The target is fibrinogen-like protein 1 from Drosophila bipectinata.

Target sequence: MQLPGSDPLKVVCLSDSELGSGWLMIYRKHYNSPKLNRTYEDFDSGFGDLGTDSIPYYFIGLNRLHILTSGMAHEVILTTFPLGRRRCEHFVIGDRREGFKVKSIANCTGDDIWLSPKQGSKFSTFDQDEDGVPGRNLVKEEGFGWWFDPDMSRISHESDHIGVFIRRTG

Starting minibinder sequence: MTKEAQEKYVRDLGFDALMLFRSEGFRLTDIRESYDEDEQTARVTLDFEKDGRKVTQTFSARN

Folding the sequences together gives this model.
């Protein structure tokens, strides 16, 4: 299967006996891993080369994520340490002109996860601060690119080990 | 991505999952690896159990 948009990227999928099958990996970070502290351009195009490192990391690319989620309805799951799970519907990411913002995420069920993206939040990297918190750079504080928002600046540091997967709803 | 690289990638994902599940008290009851030549897809499947709760996870990677 070839992903839409830019150059082909490897496709990684998850099947879980409780969550179901057909989950496409879009974001994977091991706790405290520096591999997701990337530039805005890297997050735009995606990355996830194994290299010589045994700790997996992955990002599908913000442009690809926009194309996928805008073309067809998708649901999203977030997984975290120690097995927190959150599932949401109507997951849509805007294009670059909109800061790759979370245009839609709704009907969330499951565990509260401090990193849950919120509707309206833009994607931030260490070189492009869109977190909405004047005088702070949440990416520099946390060390990875994400859809940070002002409410996250008040949340205690739980686990930053996170996986994000999407699946078509129809 | 070579067959060996795909196999290593899913194995590393499986190990990451194993560490997470074990930290919650699950035990690994089985691990299965395969490669589908027609799909050019590497897979790892892990079975976990804790107090009667059984969870199976499969990671796959393809070019």
């Amino acid at each position: 299967m070839q992903l839409p948009g830019s150059d082909p990227l490897k496709v990684v999928c998850l099947s879980d006996s409780e969550l179901g099958s057909g989950w496409l990996m879009i974001y994977r970070k091991h706790y405290n891993s520096p591999k997701l502290n990337r530039t805005y351009e890297d997050f735009d195009s995606g990355f996830g080369d194994l290299g010589t490192d045994s700790i997996p990391y992955y990002f599908i690319g913000l442009n690809r994520l926009h194309i996928l989620t805008s073309g067809m309805a998708h649901e999203v799951i977030l997984t975290t340490f120690p097995l927190g799970r959150r599932r949401c519907e109507h997951f849509v990411i805007g294009d670059r002109r909109e800061g790759f913002k979370v245009k839609s995420i709704a009907n969330c069920t499951g565990d509260d996860i401090w990193l849950s993206p919120k509707q309206g939040s833009k994607f931030s990297t260490f070189d492009q601060d869109e977190d909405g918190v004047p005088g702070r750079n949440l990416v520099k504080e946390e060390g990875f690119g994400w859809w940070f928002d002002p409410d996250m600046s008040r949340i205690s540091h739980e686990s930053d080990h996170i996986g994000v997967f999407i699946r078509r709803t129809g | 991505m070579t067959k060996e690289a795909q196999e290593k990638y899913v194995r590393d994902l499986g190990f990451d999952a194993l560490m997470l599940f074990r930290s919650e008290g699950f035990r690994l009851t089985d691990i299965r690896e395969s490669y589908d030549e027609d799909e050019q897809t590497a897979r790892v499947t892990l079975d976990f159990e804790k107090d009667g709760r059984k969870v199976t996870q499969t990671f796959s990677a393809r070019n």

All structures and outcomes here are computed predictions, not laboratory measurements.

What do the changes E24V, T56S, T58K and S60L do to the starting binder?

Result: Predicted binding is greatly reduced. Binder strand positions 56, 58 and 60 keep their backbone hydrogen bonds to target S17, S15 and C13, and position 24 still rests against target P82 and L83. These contacts do not explain the loss.

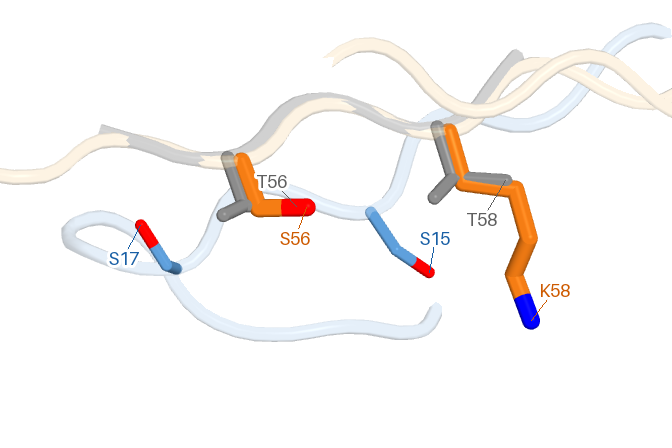
T56S and T58K beside target S15 and S17, with old side chains gray, new ones orange and target residues blue. Here and below, any dashes link polar atoms that lie close in one sampled model; the text goes by what most predictions agree on, which may be fewer bonds.

How does the starting binder fare with Y9W and L20Y in its helix and Q57N in its strand?

Result: The modelled interface improves. W9 keeps target P56 and trades V12 and L50 for M25, R28, Y57 and Y58. Position 20 moves from target F81 to G84 and R85, N57 retains the hydrogen bond to target D16, and binder D12 gains a salt bridge to target R28. Broader aromatic packing and the new charge pair may both help, though no change is isolated. All three carry forward in the best design so far.

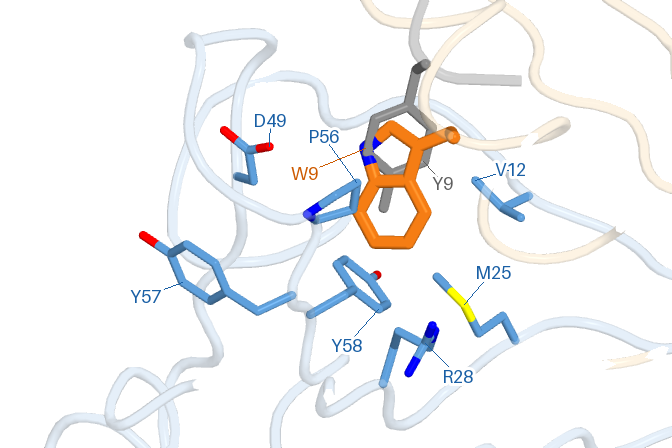
Y9W among target V12, M25, R28, D49, P56, Y57 and Y58.

What happens when this design receives V55S, N57D, A61M and N63W?

Result: The predicted effect is strongly negative, and the binder cannot be placed reliably. Previously, V55 lay against target E18 and N57 hydrogen-bonded to target D16. An aspartate at 57 could be repelled by that acidic partner.

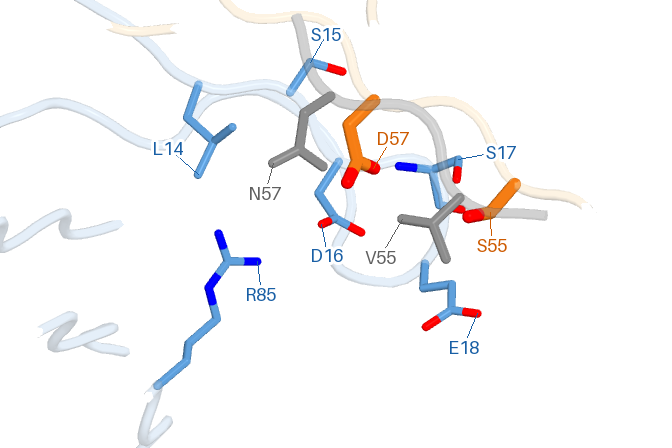
N57D and V55S overlaid on the earlier pose, with target L14, D16, E18 and R85.

How do binder changes D16Q, N57D and F59D act together?

Result: They are predicted to impair binding severely, leaving no dependable arrangement. They remove the charge that paired with target R28 and the ring that covered target L14, while adding acids to a strand facing target D16. Any of these could contribute.

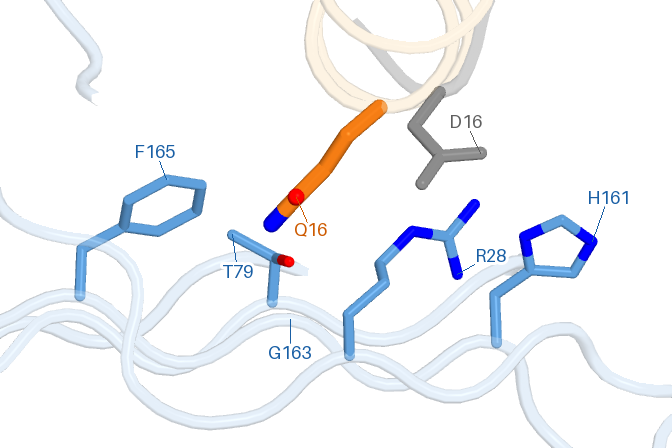
D16Q overlaid on the earlier pose, near target R28, H161 and F165.

What follows from M1Y, Y20W, E24D and R62L?

Result: This design underperforms by a wide margin in silico. W20 touches target P82, L83 and R85, where tyrosine met G84 and R85, and D24 also reaches target L83. Binder positions 1 and 62 keep their partners. The larger ring may fit less well, but the contacts show no clear cause.

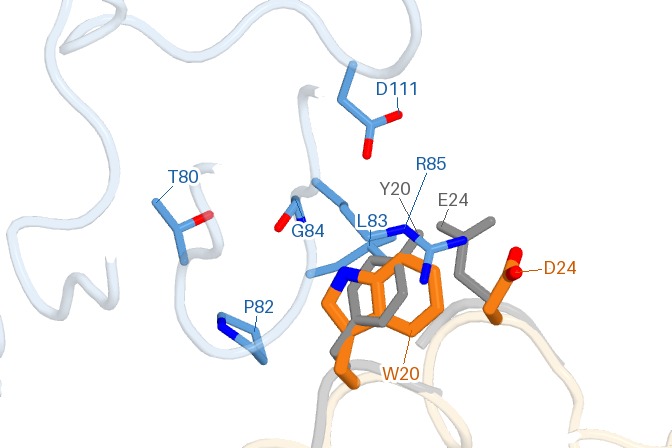
Y20W and E24D with target P82, L83, G84, R85 and D111.

What is the effect of L13K, Y20Q, R53N and S60W?

Result: Predicted binding falls sharply, and the binder's position becomes uncertain. In the best design so far, L13 nestles against target M25 and R28, and R53 pairs with target E18. Putting lysine beside that arginine and removing a salt bridge are both plausible costs.

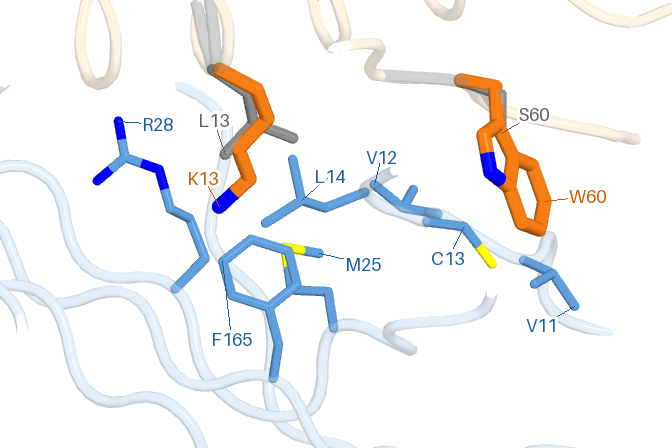
L13K and S60W overlaid on the earlier pose, with target V11, C13, M25 and R28.

How does the binder respond to D16N, F59V and N63Y?

Result: The modelled interface deteriorates badly, with no trustworthy placement. Asparagine lacks the charge that binder D16 offered target R28, and valine has less reach than F59 toward target L14. N63's hydrogen bond to target K10 is also at risk. These possible costs cannot be separated.

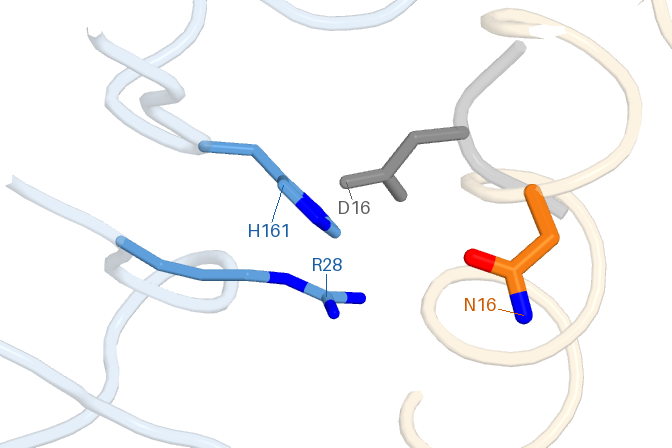
D16N beside target R28 and H161.

What comes of K8I, L13V, M19I and N63F?

Result: Predicted binding is reduced. Position 8 lets go of target P56, V13 no longer reaches target M25, and F63 swaps a hydrogen bond to target K10 for packing. I19 stays on target F81. The binder's unchanged W9 loses target M25, R28 and Y57, suggesting that changes can unsettle a neighbour's packing.

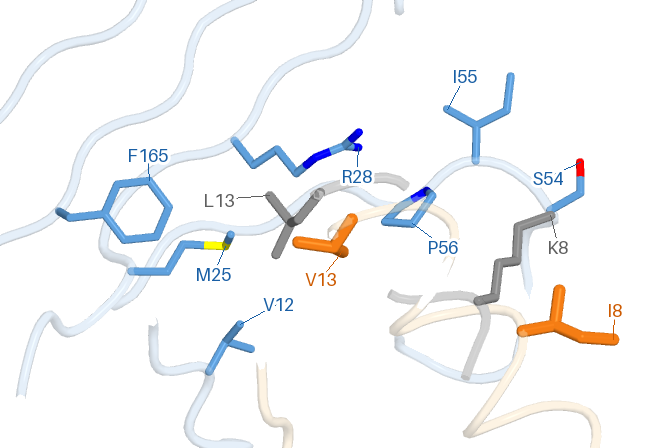
L13V and K8I near target M25, R28 and P56.

Where do D16L, E24N and N57H take the design?

Result: It underperforms heavily in silico, and its bound arrangement is unresolved. Leucine cannot reproduce binder D16's polar bonds to target R28 and H161, and histidine is bulkier than N57. Any relief from removing E24's charge near target D111 is apparently outweighed.

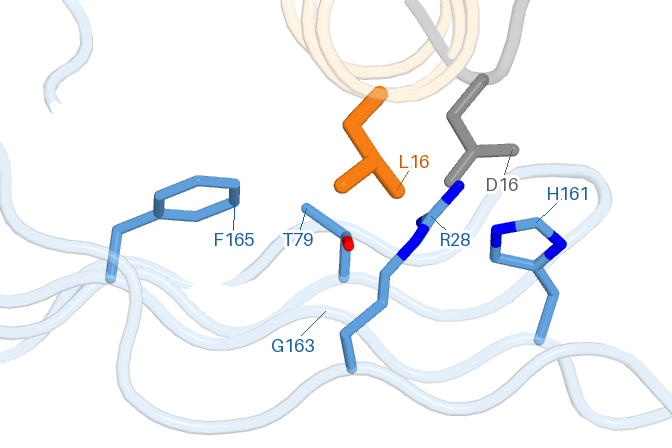
D16L with target R28, T79, H161 and F165.

What if the changes are Y20E, S60D and N63H?

Result: The predicted effect is large and negative. E20 leaves target G84 and R85 to bond with target R28 and H161, while binder W9 loses target R28 and Y57. D60 keeps its backbone pairing, and H63 bonds to target M1 instead of K10. The new salt bridge at 20 may not repay the packing given up.

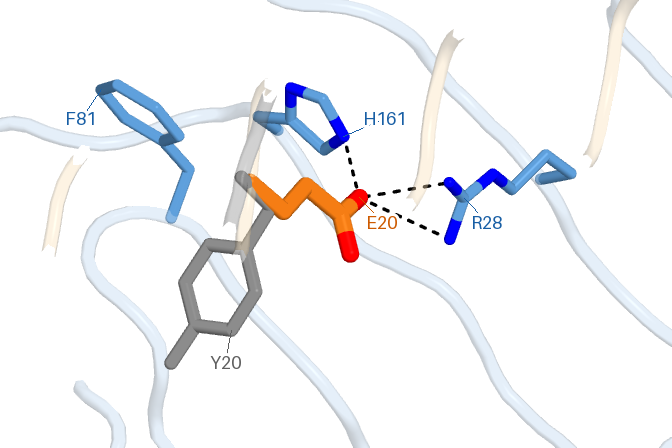
Y20E with target R28, F81 and H161, the old binder overlaid on the new pose.

How does a design with D12H, D16R, S23F and T58I compare?

Result: Predicted binding is much reduced, and no reliable complex emerges. Binder D12 and D16 both formed salt bridges with target R28. Removing both acids and bringing in an arginine probably turns that attraction into repulsion.

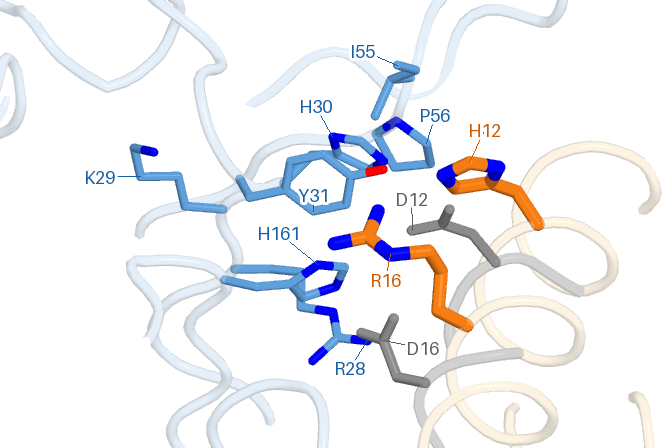
D16R and D12H near target R28, H30, P56 and H161.

What do D12R, L13Q, Y20M and K54Y produce?

Result: This set is predicted to impair binding greatly, leaving the new contacts uncertain. A positive residue replaces an acidic partner of target R28, a polar one replaces the leucine on target M25, and the ring on target G84 and R85 disappears. Each could be a poorer match.

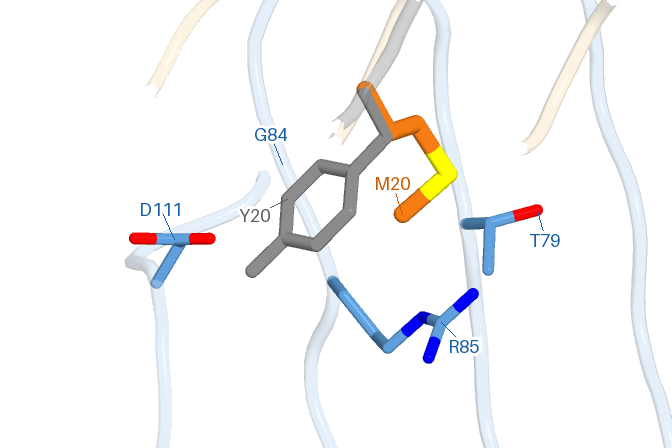
Y20M overlaid on the earlier pose, with target T79, G84, R85 and D111.

How do W9E, Q40R and N57D affect the complex?

Result: The modelled interface deteriorates steeply, and the binder has no settled position. Q40 had no lasting target contact, whereas W9 packed broadly and N57 bonded to target D16. The recurring N57D is a suspect, but this design cannot separate it from the other changes.

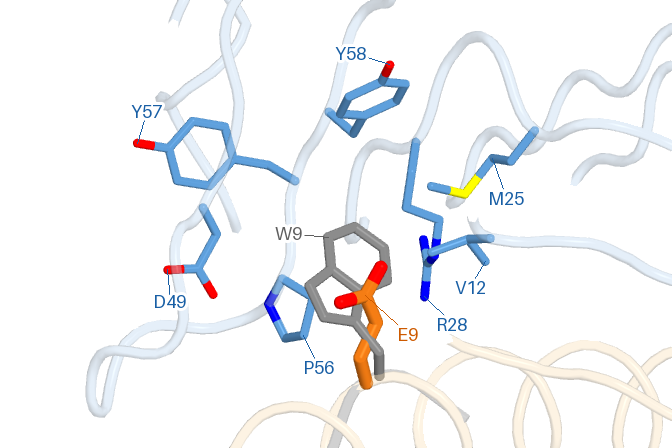
W9E overlaid on the earlier pose, among target M25, R28, P56, Y57 and Y58.

What happens with D16Q, S23A and R53V?

Result: The predicted effect is strongly negative, with no credible placement. S23 had no consistent partner, but binder D16 and R53 paired with target R28 and E18. Losing salt bridges from helix and strand at once may be too costly.

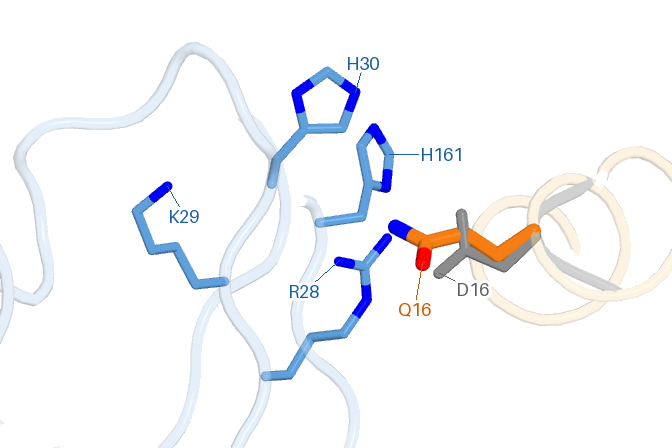
D16Q beside target R28, K29, H30 and H161.

What does combining M1W, F21E and N57D do?

Result: Predicted binding drops a long way, and the binder shifts. D57 sits near target D16 without the former hydrogen bond, which supports the idea of repulsion between the acids. However, position 21 also loses target R85, and binder W9 loses target M25 and R28. Binder position 1 keeps its contacts.

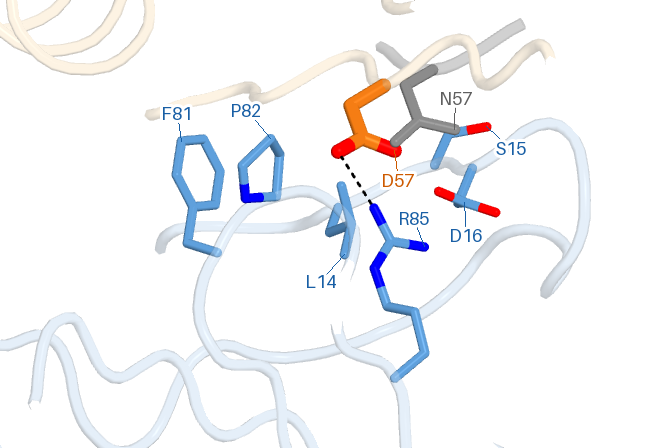
N57D with target L14, S15, D16 and R85.

How does the binder fare with K3E, W9E, E24K and D51N?

Result: It outperforms the best design so far in silico. K24 forms a salt bridge with target D111, replacing a meeting of like charges. E9 gives up much of tryptophan's packing but pairs with target K10, despite lying near target D49. Binder Y20 adds target L83 and a hydrogen bond to D111.

E3 and N51 make no lasting contact, so the charge pairs are the likeliest explanation, though neither is tested alone. W9E also appeared in an underperforming design, showing why a group's outcome cannot be assigned to each member. All four changes carry forward.

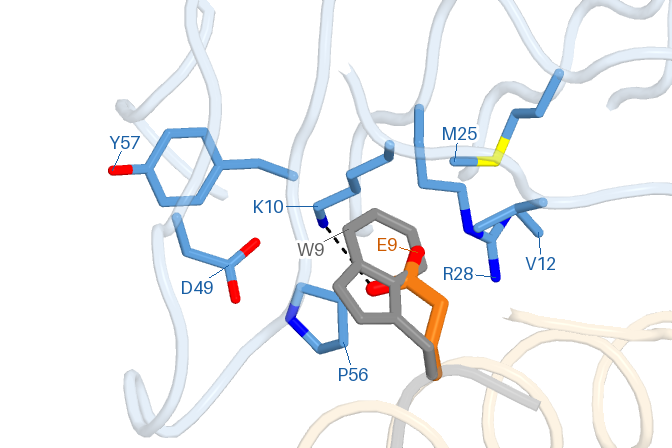
W9E among target K10, V12, M25, R28, D49 and P56.

What do D16T, T58V and S60E do to this updated binder?

Result: Predicted binding is essentially unchanged, and the changes are not kept. T16 touches target F81 instead of bonding to target R28 and H161, so that salt bridge appears dispensable here. V58 and E60 preserve the hydrogen bonds to target S15 and C13, which use backbone atoms and can accommodate different side chains.

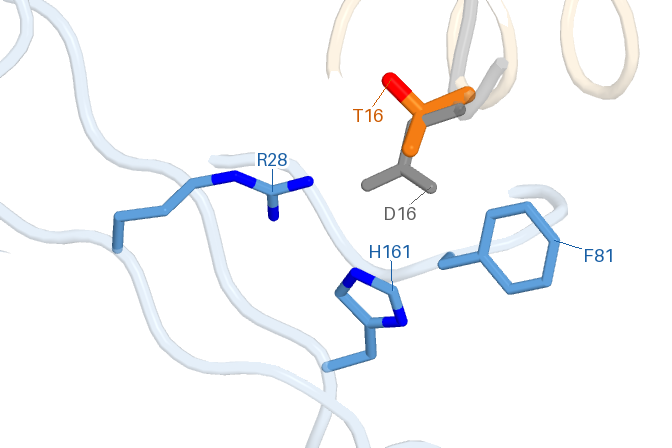
D16T near target R28, F81 and H161.

What is the outcome of M1Q, A17D and F59W?

Result: The modelled interface deteriorates greatly. W59 adds target V12 and F165 to its contact with L14, but binder D12 loses target R28 and P56, and Y20 loses its bond to target D111. Q1 hydrogen-bonds to target K10. The bulkier ring, or D17's charge grazing target L14, may disturb the helix.

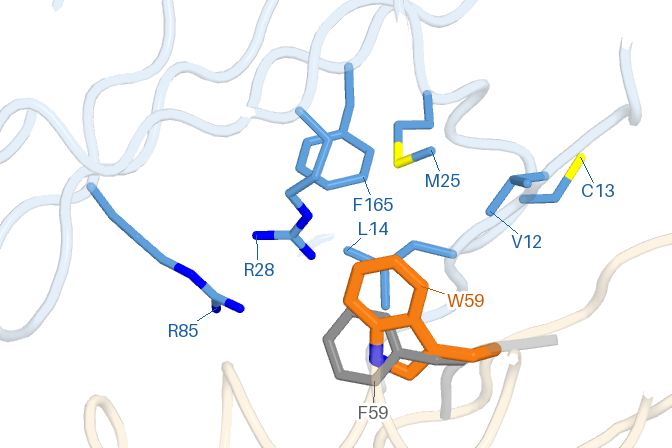
F59W among target V12, L14, M25 and F165.

How do E9L, D16T and F59L play out?

Result: They are predicted to impair binding severely, and the binder moves on the target. L9 touches target V12 but lacks the salt bridge to K10, T16 hydrogen-bonds to target R28, and L59 stays on target L14. Because D16T was tolerated in another combination, suspicion leans toward E9L, F59L or their joint effect.

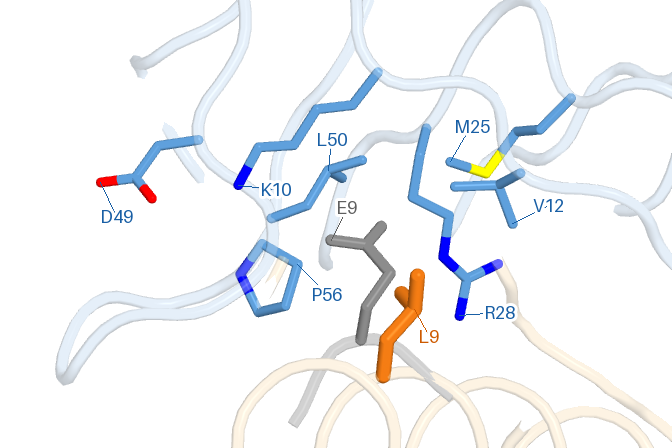
E9L with target K10, V12, D49 and P56.

The best design overall carries K3E, Y9E, L20Y, E24K, D51N and Q57N relative to the starting binder, which it far outperforms in silico.

Final sequence: MTEEAQEKEVRDLGFDALMYFRSKGFRLTDIRESYDEDEQTARVTLDFEKNGRKVTNTFSARN

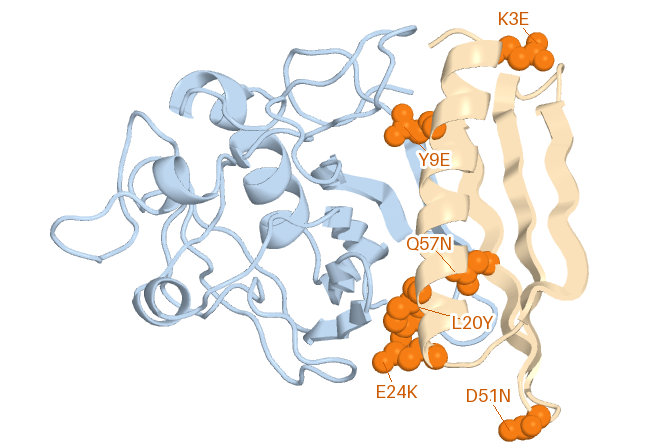
The final complex, with the target pale blue, the binder pale orange and side chains that differ from the start as orange spheres.

The predictions favor a binder strand whose positions 56, 58, 60 and 62 pair through the backbone with target S17, S15, C13 and V11. Along it, they favor a neutral hydrogen-bonding asparagine at 57 beside target D16, phenylalanine at 59 on target L14, and a positive residue at 53 for target E18.

On the helix, they favor complementary charges: acids at 9 and 12 for target K10 and R28, and lysine at 24 for target D111. Binder D16 also pairs with target R28, although threonine is tolerated in one combination. Packing comes from leucine at 13 against target M25, tyrosine at 20 across target L83 to R85, and phenylalanine at 21 on target R85.

The predictions disfavor an acid at binder position 57, positive residues facing target R28, and replacement of binder L13, Y20 or F59 with the alternatives tried, even when they add contacts. Every design combines several changes, so these preferences for single positions remain inferences.